The target is the type IV secretion protein Rhs from Snodgrassella.

Target sequence: MTTKKGESRLLTPGEITMVTSLFKTAITVTSVRVYNDTCLPFQSKFGYAVTPRGAIYWPEGKFKEDYSIEIIRYMHWFMHEMTHVWQYQMGMCVICRGLISFAVEYEYDLENGNLLSEYGMEQQASIIADYYILNRFGFDAWHGLTKHKYKGHNFNNKQLGKDFWLKIYQKTLHLFLKNPKDNKALFK

Starting minibinder sequence: SRLRRLLRRAIEAYYRARRENPGDPEIIYAAFDRFVAAMHAIKGLVAGDPELREEYYRIFREEVLKYA

Predicted structure:
């Protein structure tokens, strides 16, 4: 099945498996639409996806029929946007962060005892997407994808591997991993 | 310029709605829809002119960053 420019599709079975492995039942997966189209006329120029009302709009050339069979970089991007779907469905005003996300803080440091709810909207999406990659694909995939945005001092310590980093993310994501429907998993 | 004034007015209208209605997501989403429509309409005015199309992107970036 081919989704033409201007059209949308529902999540694929593989995509649903990815999403439910992390968000469990916190996302109503049957209502999520994925557009082979932009929402804003400058998305393709600036190269970013927009997820304004729990539906994902991809910039030109970045729409895929099934993100569950794509390379890790696209899986990571898809999970980032699915976190914005989660935020929206939990009641967050995703567009309230502003009209342009490229000036929003996405760098983060988890070595401070903060829970996910203490981070900004874009940081939350980065943290969850980065955790997904670490948990599913391991240390090397995670380290390569996060090297320019993780700012904690232990990042380049060669003595620390997957188990250390999983514990760091799991502490930050404690409430989310326990119950992603818990309002305190997202909101302070 | 005329292009800058049109883009500025569209951006200001959205941020005014957000500022004036901070607890009302439906009003902010409605303002977002009006903003999207305005941005497409303005882009349509420069569609046949590559130099003005680049100015559209440049000016939009400059004006929206005032609200960063």

All structures and outcomes below are predictions from a structural model and have not been verified by experiment.

## Round 1: E54T/F60W

E54T/F60W ranked far worse than the starting design, the first reference. In binder helix 3, Glu54 had formed a salt bridge with the target's Lys45, which threonine did not replace. Phe60 had rested against the target's Phe42, Phe46 and Ile100, whereas the larger tryptophan met Pro41, Phe42 and Leu99. Either the lost charge pair or the shifted ring could have been responsible.

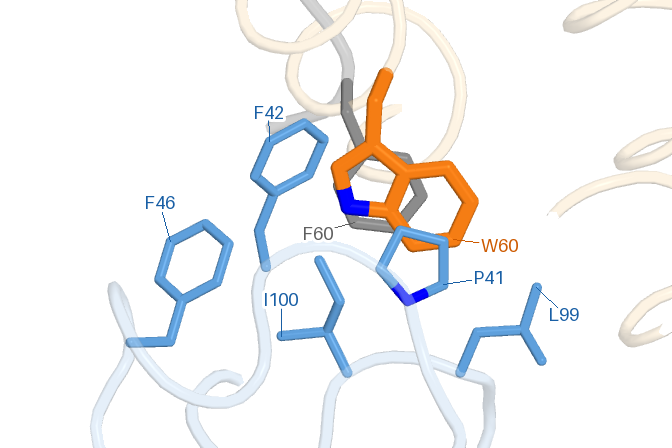
F60W, with the old side chain gray, the new one orange, and target Pro41, Phe42, Phe46, Leu99 and Ile100 blue. Here and below, any dashes link polar atoms that lie close in one sampled model; only those that persist from model to model count as bonds in the text.

## Round 2: Y15M/R18D/Y29R

Y15M/R18D/Y29R was predicted to be strongly deleterious, and the model could not place the binder reliably. Tyr15 and Arg18 in binder helix 1 had hydrogen-bonded to the backbone of target Leu99 and Cys96, respectively. Tyr29 in helix 2 had lain against target Arg53, Tyr88 and Ile95. An arginine there might repel Arg53, but no mutation could be singled out.

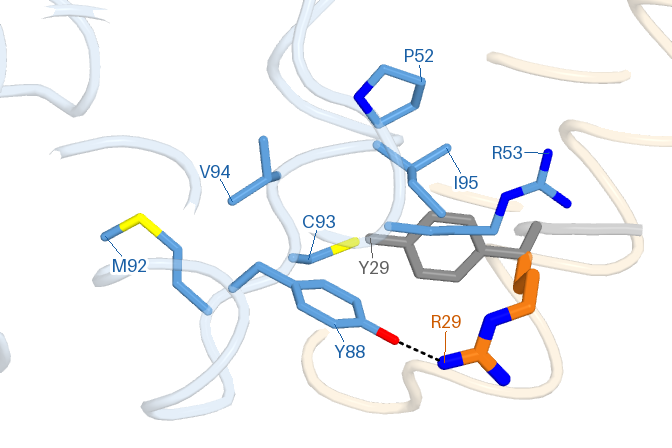
Y29R near target Pro52, Arg53, Tyr88 and Ile95.

## Round 3: Y29F/F35L

With Y29F/F35L, the binder was far less likely to bind, by the model, and had no dependable pose. Phenylalanine lacked the hydroxyl with which Tyr29 could bond to the backbone of target Pro52. Leucine offered less surface than Phe35, which had covered target Leu40 and Leu99 from helix 2. Both changes were conservative, yet the pair was not tolerated.

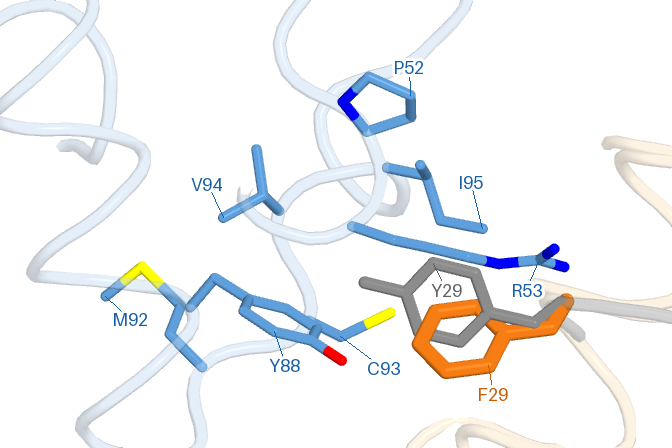
Y29F beside target Pro52, Arg53, Tyr88 and Ile95.

## Round 4: F32I/V36A/M39A

F32I/V36A/M39A ranked much lower, leaving the complex uncertain. Along binder helix 2, Phe32 had touched target Cys39, Pro52, Ile95 and Leu99, Val36 had touched Leu40, and Met39 had reached Pro41 and Phe42. Shrinking them together probably removed too much of the nonpolar face.

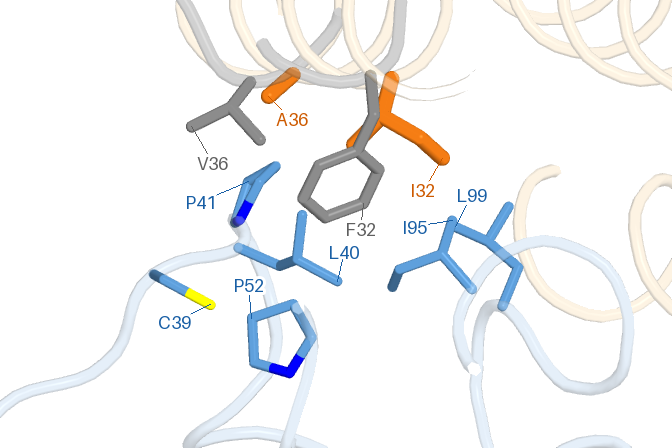
F32I and V36A among target Cys39, Leu40, Pro41, Pro52, Ile95 and Leu99.

## Round 5: Y14F/Y57E

Y14F/Y57E was predicted to bind more weakly. In helix 1, Phe14 kept contact with target Leu99 but lost the tyrosine's hydrogen bond to the Ile95 backbone. In helix 3, Glu57 gave up the contact Tyr57 had made with target Phe46 and paired with Lys45. Binder Glu54 lost its own bridge to that lysine, so the new salt bridge merely replaced an old one.

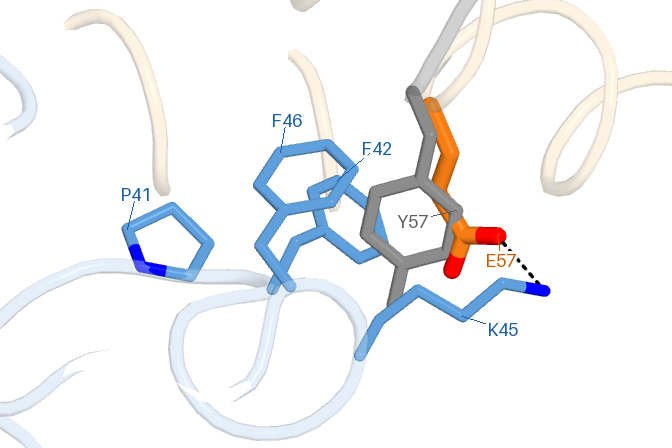
Y57E next to target Phe42, Lys45 and Phe46.

## Round 6: V36A/E54K/R61H

The model ranked V36A/E54K/R61H far worse. Ala36 only grazed target Leu40, which valine had packed against. Lys54 put a positive charge where glutamate had paired with target Lys45. In helix 3, His61 hardly reached target Phe46, whereas the longer arginine had lain against both Phe46 and Phe102. Each mutation weakened a contact, and their shares could not be separated.

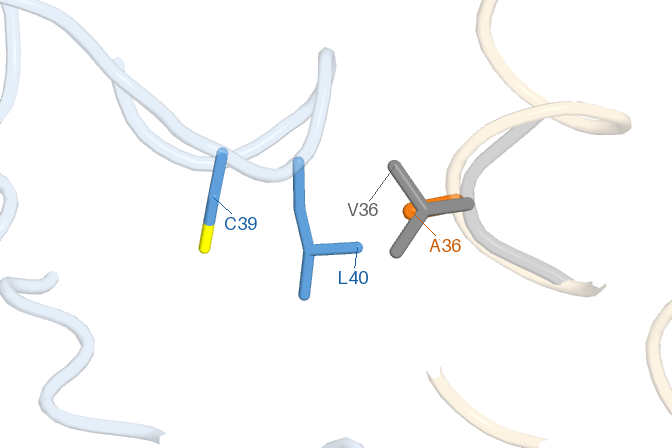
V36A facing target Cys39 and Leu40.

## Round 7: Y57W

On its own, Y57W was predicted to be highly deleterious. The binder's tryptophan kept the tyrosine's contacts with target Phe42, Lys45 and Phe46 and added Pro41, so the contacts did not explain the drop. The bulkier ring may have fitted this surface less well.

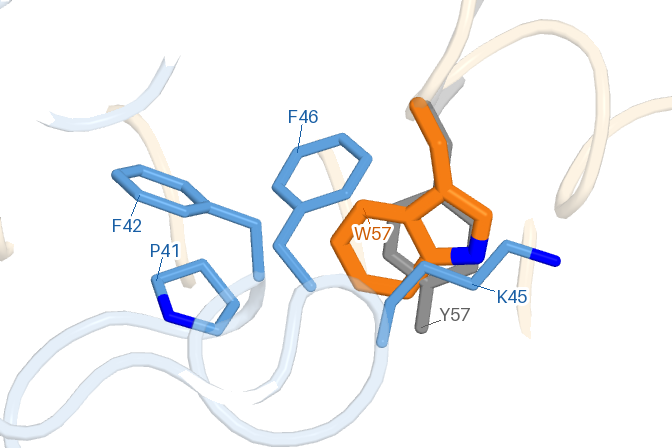
Y57W against target Pro41, Phe42, Lys45 and Phe46.

## Round 8: M39W/Y57M/F60W

M39W/Y57M/F60W ranked far lower, and no trustworthy pose emerged. The binder's original Met39, Tyr57 and Phe60 had all converged on target Phe42. Introducing two tryptophans may have crowded that site, while methionine removed the ring at position 57.

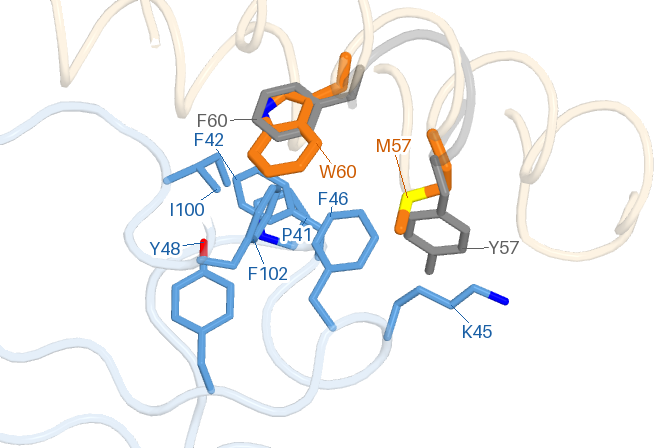
F60W and Y57M, overlaid on the reference pose, near target Phe42, Lys45, Phe46 and Ile100.

## Round 9: R18I/F35Y

R18I/F35Y left the binder much less likely to bind, by the model, with its position unresolved. Isoleucine could not reproduce the side-chain hydrogen bond from Arg18 to the backbone of target Cys96. Tyr35 brought a polar hydroxyl toward target Leu40 and Leu99. This round alone could not show which mattered.

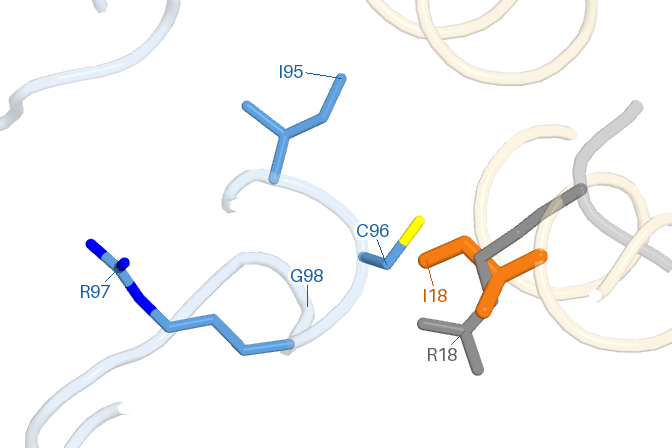
R18I near target Ile95, Cys96, Arg97 and Gly98.

## Round 10: R18I

R18I alone was predicted to be beneficial and became the reference. Binder Ile18 still packed against target Cys96, though without the hydrogen bond. A compact nonpolar side chain may have suited that cysteine better than a flexible, charged one. The result also implicated F35Y in the previous round, presumably because a hydroxyl is costly to bury beside leucines.

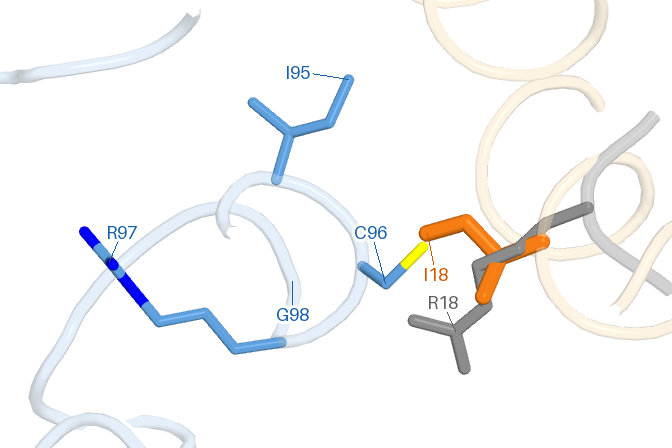
R18I beside target Cys96 and its neighbors Ile95, Arg97 and Gly98.

## Round 11: Y56F

Y56F ranked worse than the new reference. Position 56, in binder helix 3, only brushed target Pro41 with either ring. The contacts offered no explanation for the cost of removing the hydroxyl.

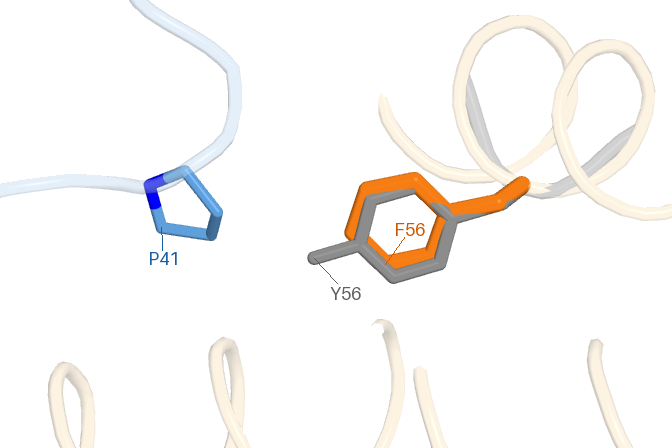
Y56F near target Pro41.

## Round 12: Y14W/Y57V

For Y14W/Y57V, the model predicted much weaker binding. Trp14 touched target Ile95 but lost the hydrogen bond to it and the contact with Leu99. The neighboring binder Tyr15 also came away from Leu99, suggesting that the larger ring had disturbed helix 1. Val57 still reached target Phe42, Lys45 and Phe46, but with less surface to offer than tyrosine.

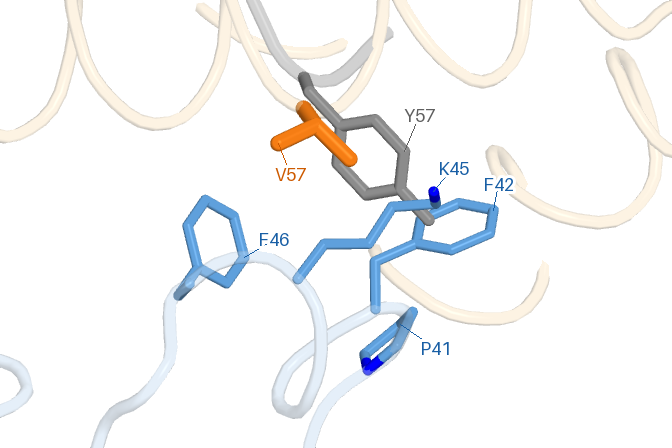
Y57V facing target Phe42, Lys45 and Phe46.

## Round 13: P25N/V64S

P25N/V64S ranked higher and was carried forward as the reference. Pro25, early in binder helix 2, had made no consistent target contact. Asn25 hydrogen-bonded to the backbone of target Gly91 and lay against Cys93. In helix 3, Ser64 touched target Ile100, whereas valine had touched Leu99. An amide suits exposed loop backbone, making Asn25 a plausible source of the gain, but neither mutation was tested alone.

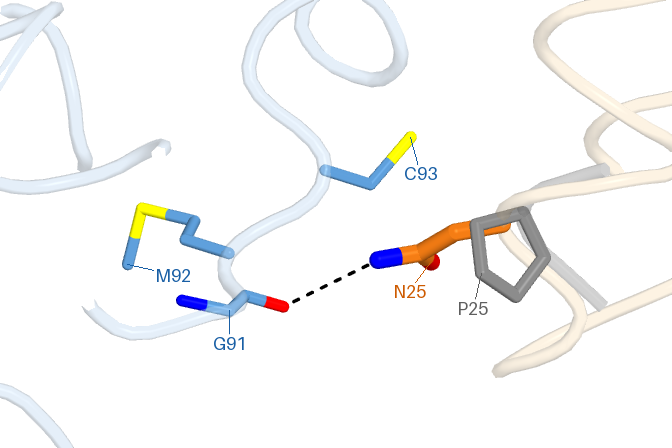
P25N beside target Gly91, Met92 and Cys93.

## Round 14: D33Q/F60W

D33Q/F60W was predicted to be severely deleterious. Neutral Gln33 in helix 2 lost the aspartate's salt bridge with target Arg53. Binder Glu26 paired with that arginine instead, and Tyr29 lost its hydrogen bonds to Pro52 and Arg53. Trp60 again gave up target Phe46. Every variant carrying F60W had fared badly, though always alongside other mutations.

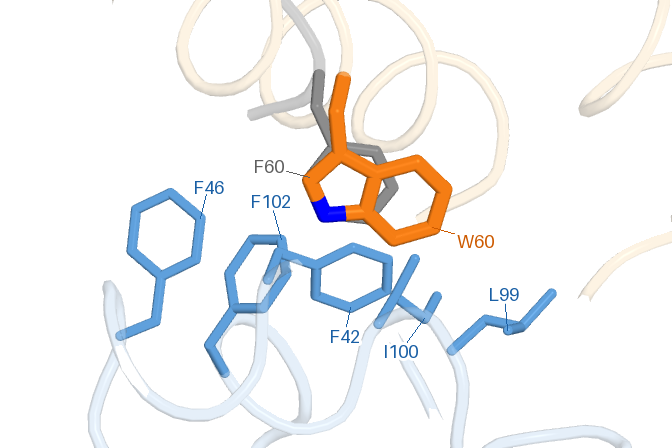
F60W among target Phe42, Phe46, Leu99, Ile100 and Phe102.

## Round 15: Y56F

Repeated on the current reference, Y56F again ranked lower. Phe56 now packed against target Pro41 and Phe42, which tyrosine had only skimmed, but binder Phe35 lost its contact with Phe42. That trade may have contributed, although it could not account for round 11.

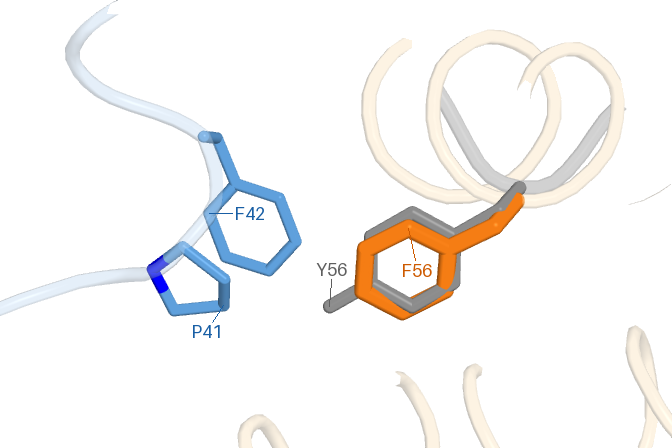
Y56F next to target Pro41 and Phe42.

## Round 16: Y14F/Y29D

Y14F/Y29D was predicted to be about neutral, and the reference was kept. Phe14 retained target Leu99 but lost the bond to Ile95. Asp29 gave up the tyrosine's hydrogen bonds and its packing on target Pro52, Tyr88 and Ile95, yet formed a salt bridge with Arg53. The charge pair may have offset those losses, so tyrosine was not indispensable in this background.

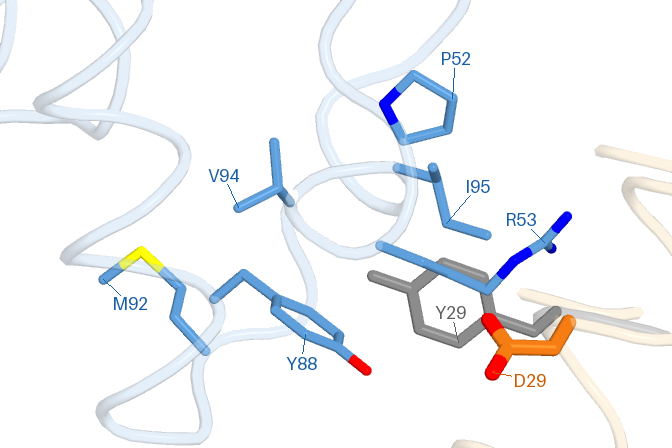
Y29D near target Pro52, Arg53, Tyr88 and Ile95.

## Round 17: Y14Q/M39A/Y56F

Y14Q/M39A/Y56F was predicted to bind more tightly and became the reference. Gln14 stayed against target Leu99 without bonding to Ile95. Ala39 still reached target Pro41 and Phe42, and Phe56 packed on Phe42. Elsewhere, binder Phe32 regained Leu99, while Lys43 let go of Pro41. Since Y56F alone had ranked worse, its partners either outweighed it or changed its effect, perhaps through alanine making room near Phe42.

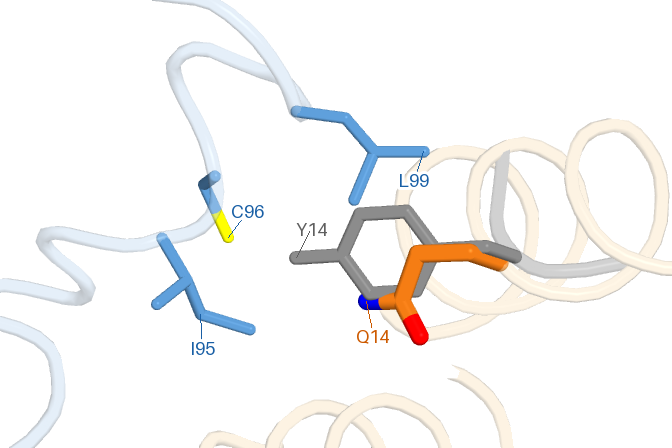
Y14Q beside target Ile95, Cys96 and Leu99.

## Round 18: Y15G

Y15G made the binder far less likely to bind, by the model, and no reliable complex was found. Tyr15 had covered target Gly98 and Leu99 and hydrogen-bonded to the Leu99 backbone. Glycine removed the whole side chain and is also a poor helix former, so both the contact and helix 1 may have suffered.

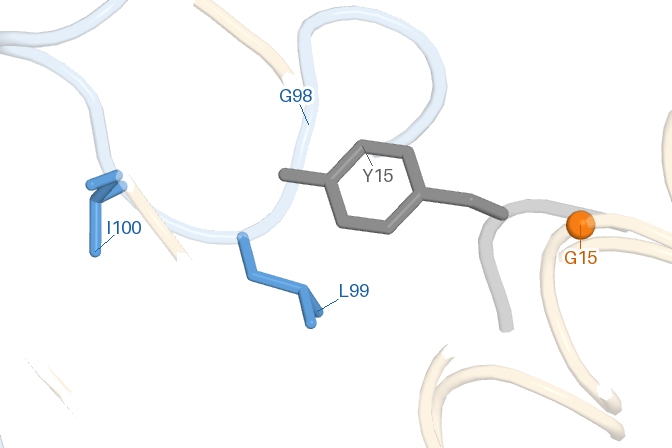
Y15G, overlaid on the reference pose, near target Gly98, Leu99 and Ile100.

## What the predictions favor

The best design came from round 17 and carried Y14Q/R18I/P25N/M39A/Y56F/V64S. It ranked far better than the start, and its interface was predicted with confidence.

Final sequence: SRLRRLLRRAIEAQYRAIRENPGDNEIIYAAFDRFVAAAHAIKGLVAGDPELREEFYRIFREESLKYA

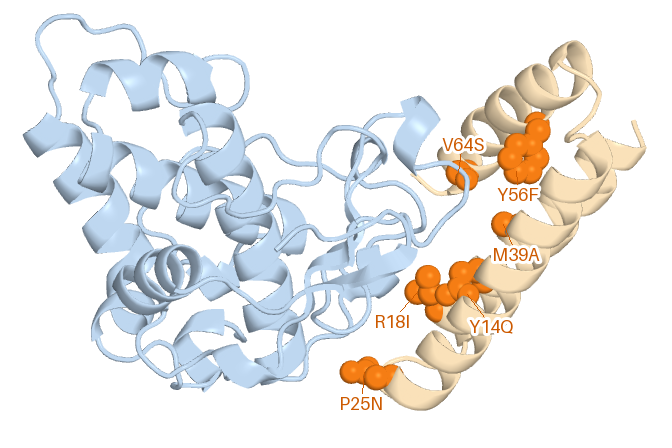
The final complex, with the target pale blue, the binder pale orange, and side chains that differ from the start as orange spheres.

The predictions favor a nonpolar core over the target's Leu40, Phe42, Phe46, Ile95 and Leu99. The binder supplied it through Phe32, Phe35 and Val36 in helix 2 and Tyr57 and Phe60 in helix 3. Helix 1 contributed Tyr15, whose removal alone was very costly, and Ile18, which was preferred to arginine against target Cys96.

Around that core, the predictions favor polar partners: acids at binder positions 33 and 54 for target Arg53 and Lys45, and asparagine at 25 for the Gly91 backbone. Evidence for these came only from combined mutations. Position 29 carried tyrosine, with aspartate a possible alternative. Glutamine at 14, alanine at 39 and serine at 64 were all accommodated, while phenylalanine at 56 was favored only in combination.

The clearest changes to avoid are glycine at 15, tyrosine at 35 and tryptophan at 57. Tryptophan at 14, 39 or 60, positive charge facing target Lys45 or Arg53, and shrinking several helix 2 residues together also appeared only in poorly ranked variants. In the model, this target favored a close fit of the existing aromatic rings over added bulk.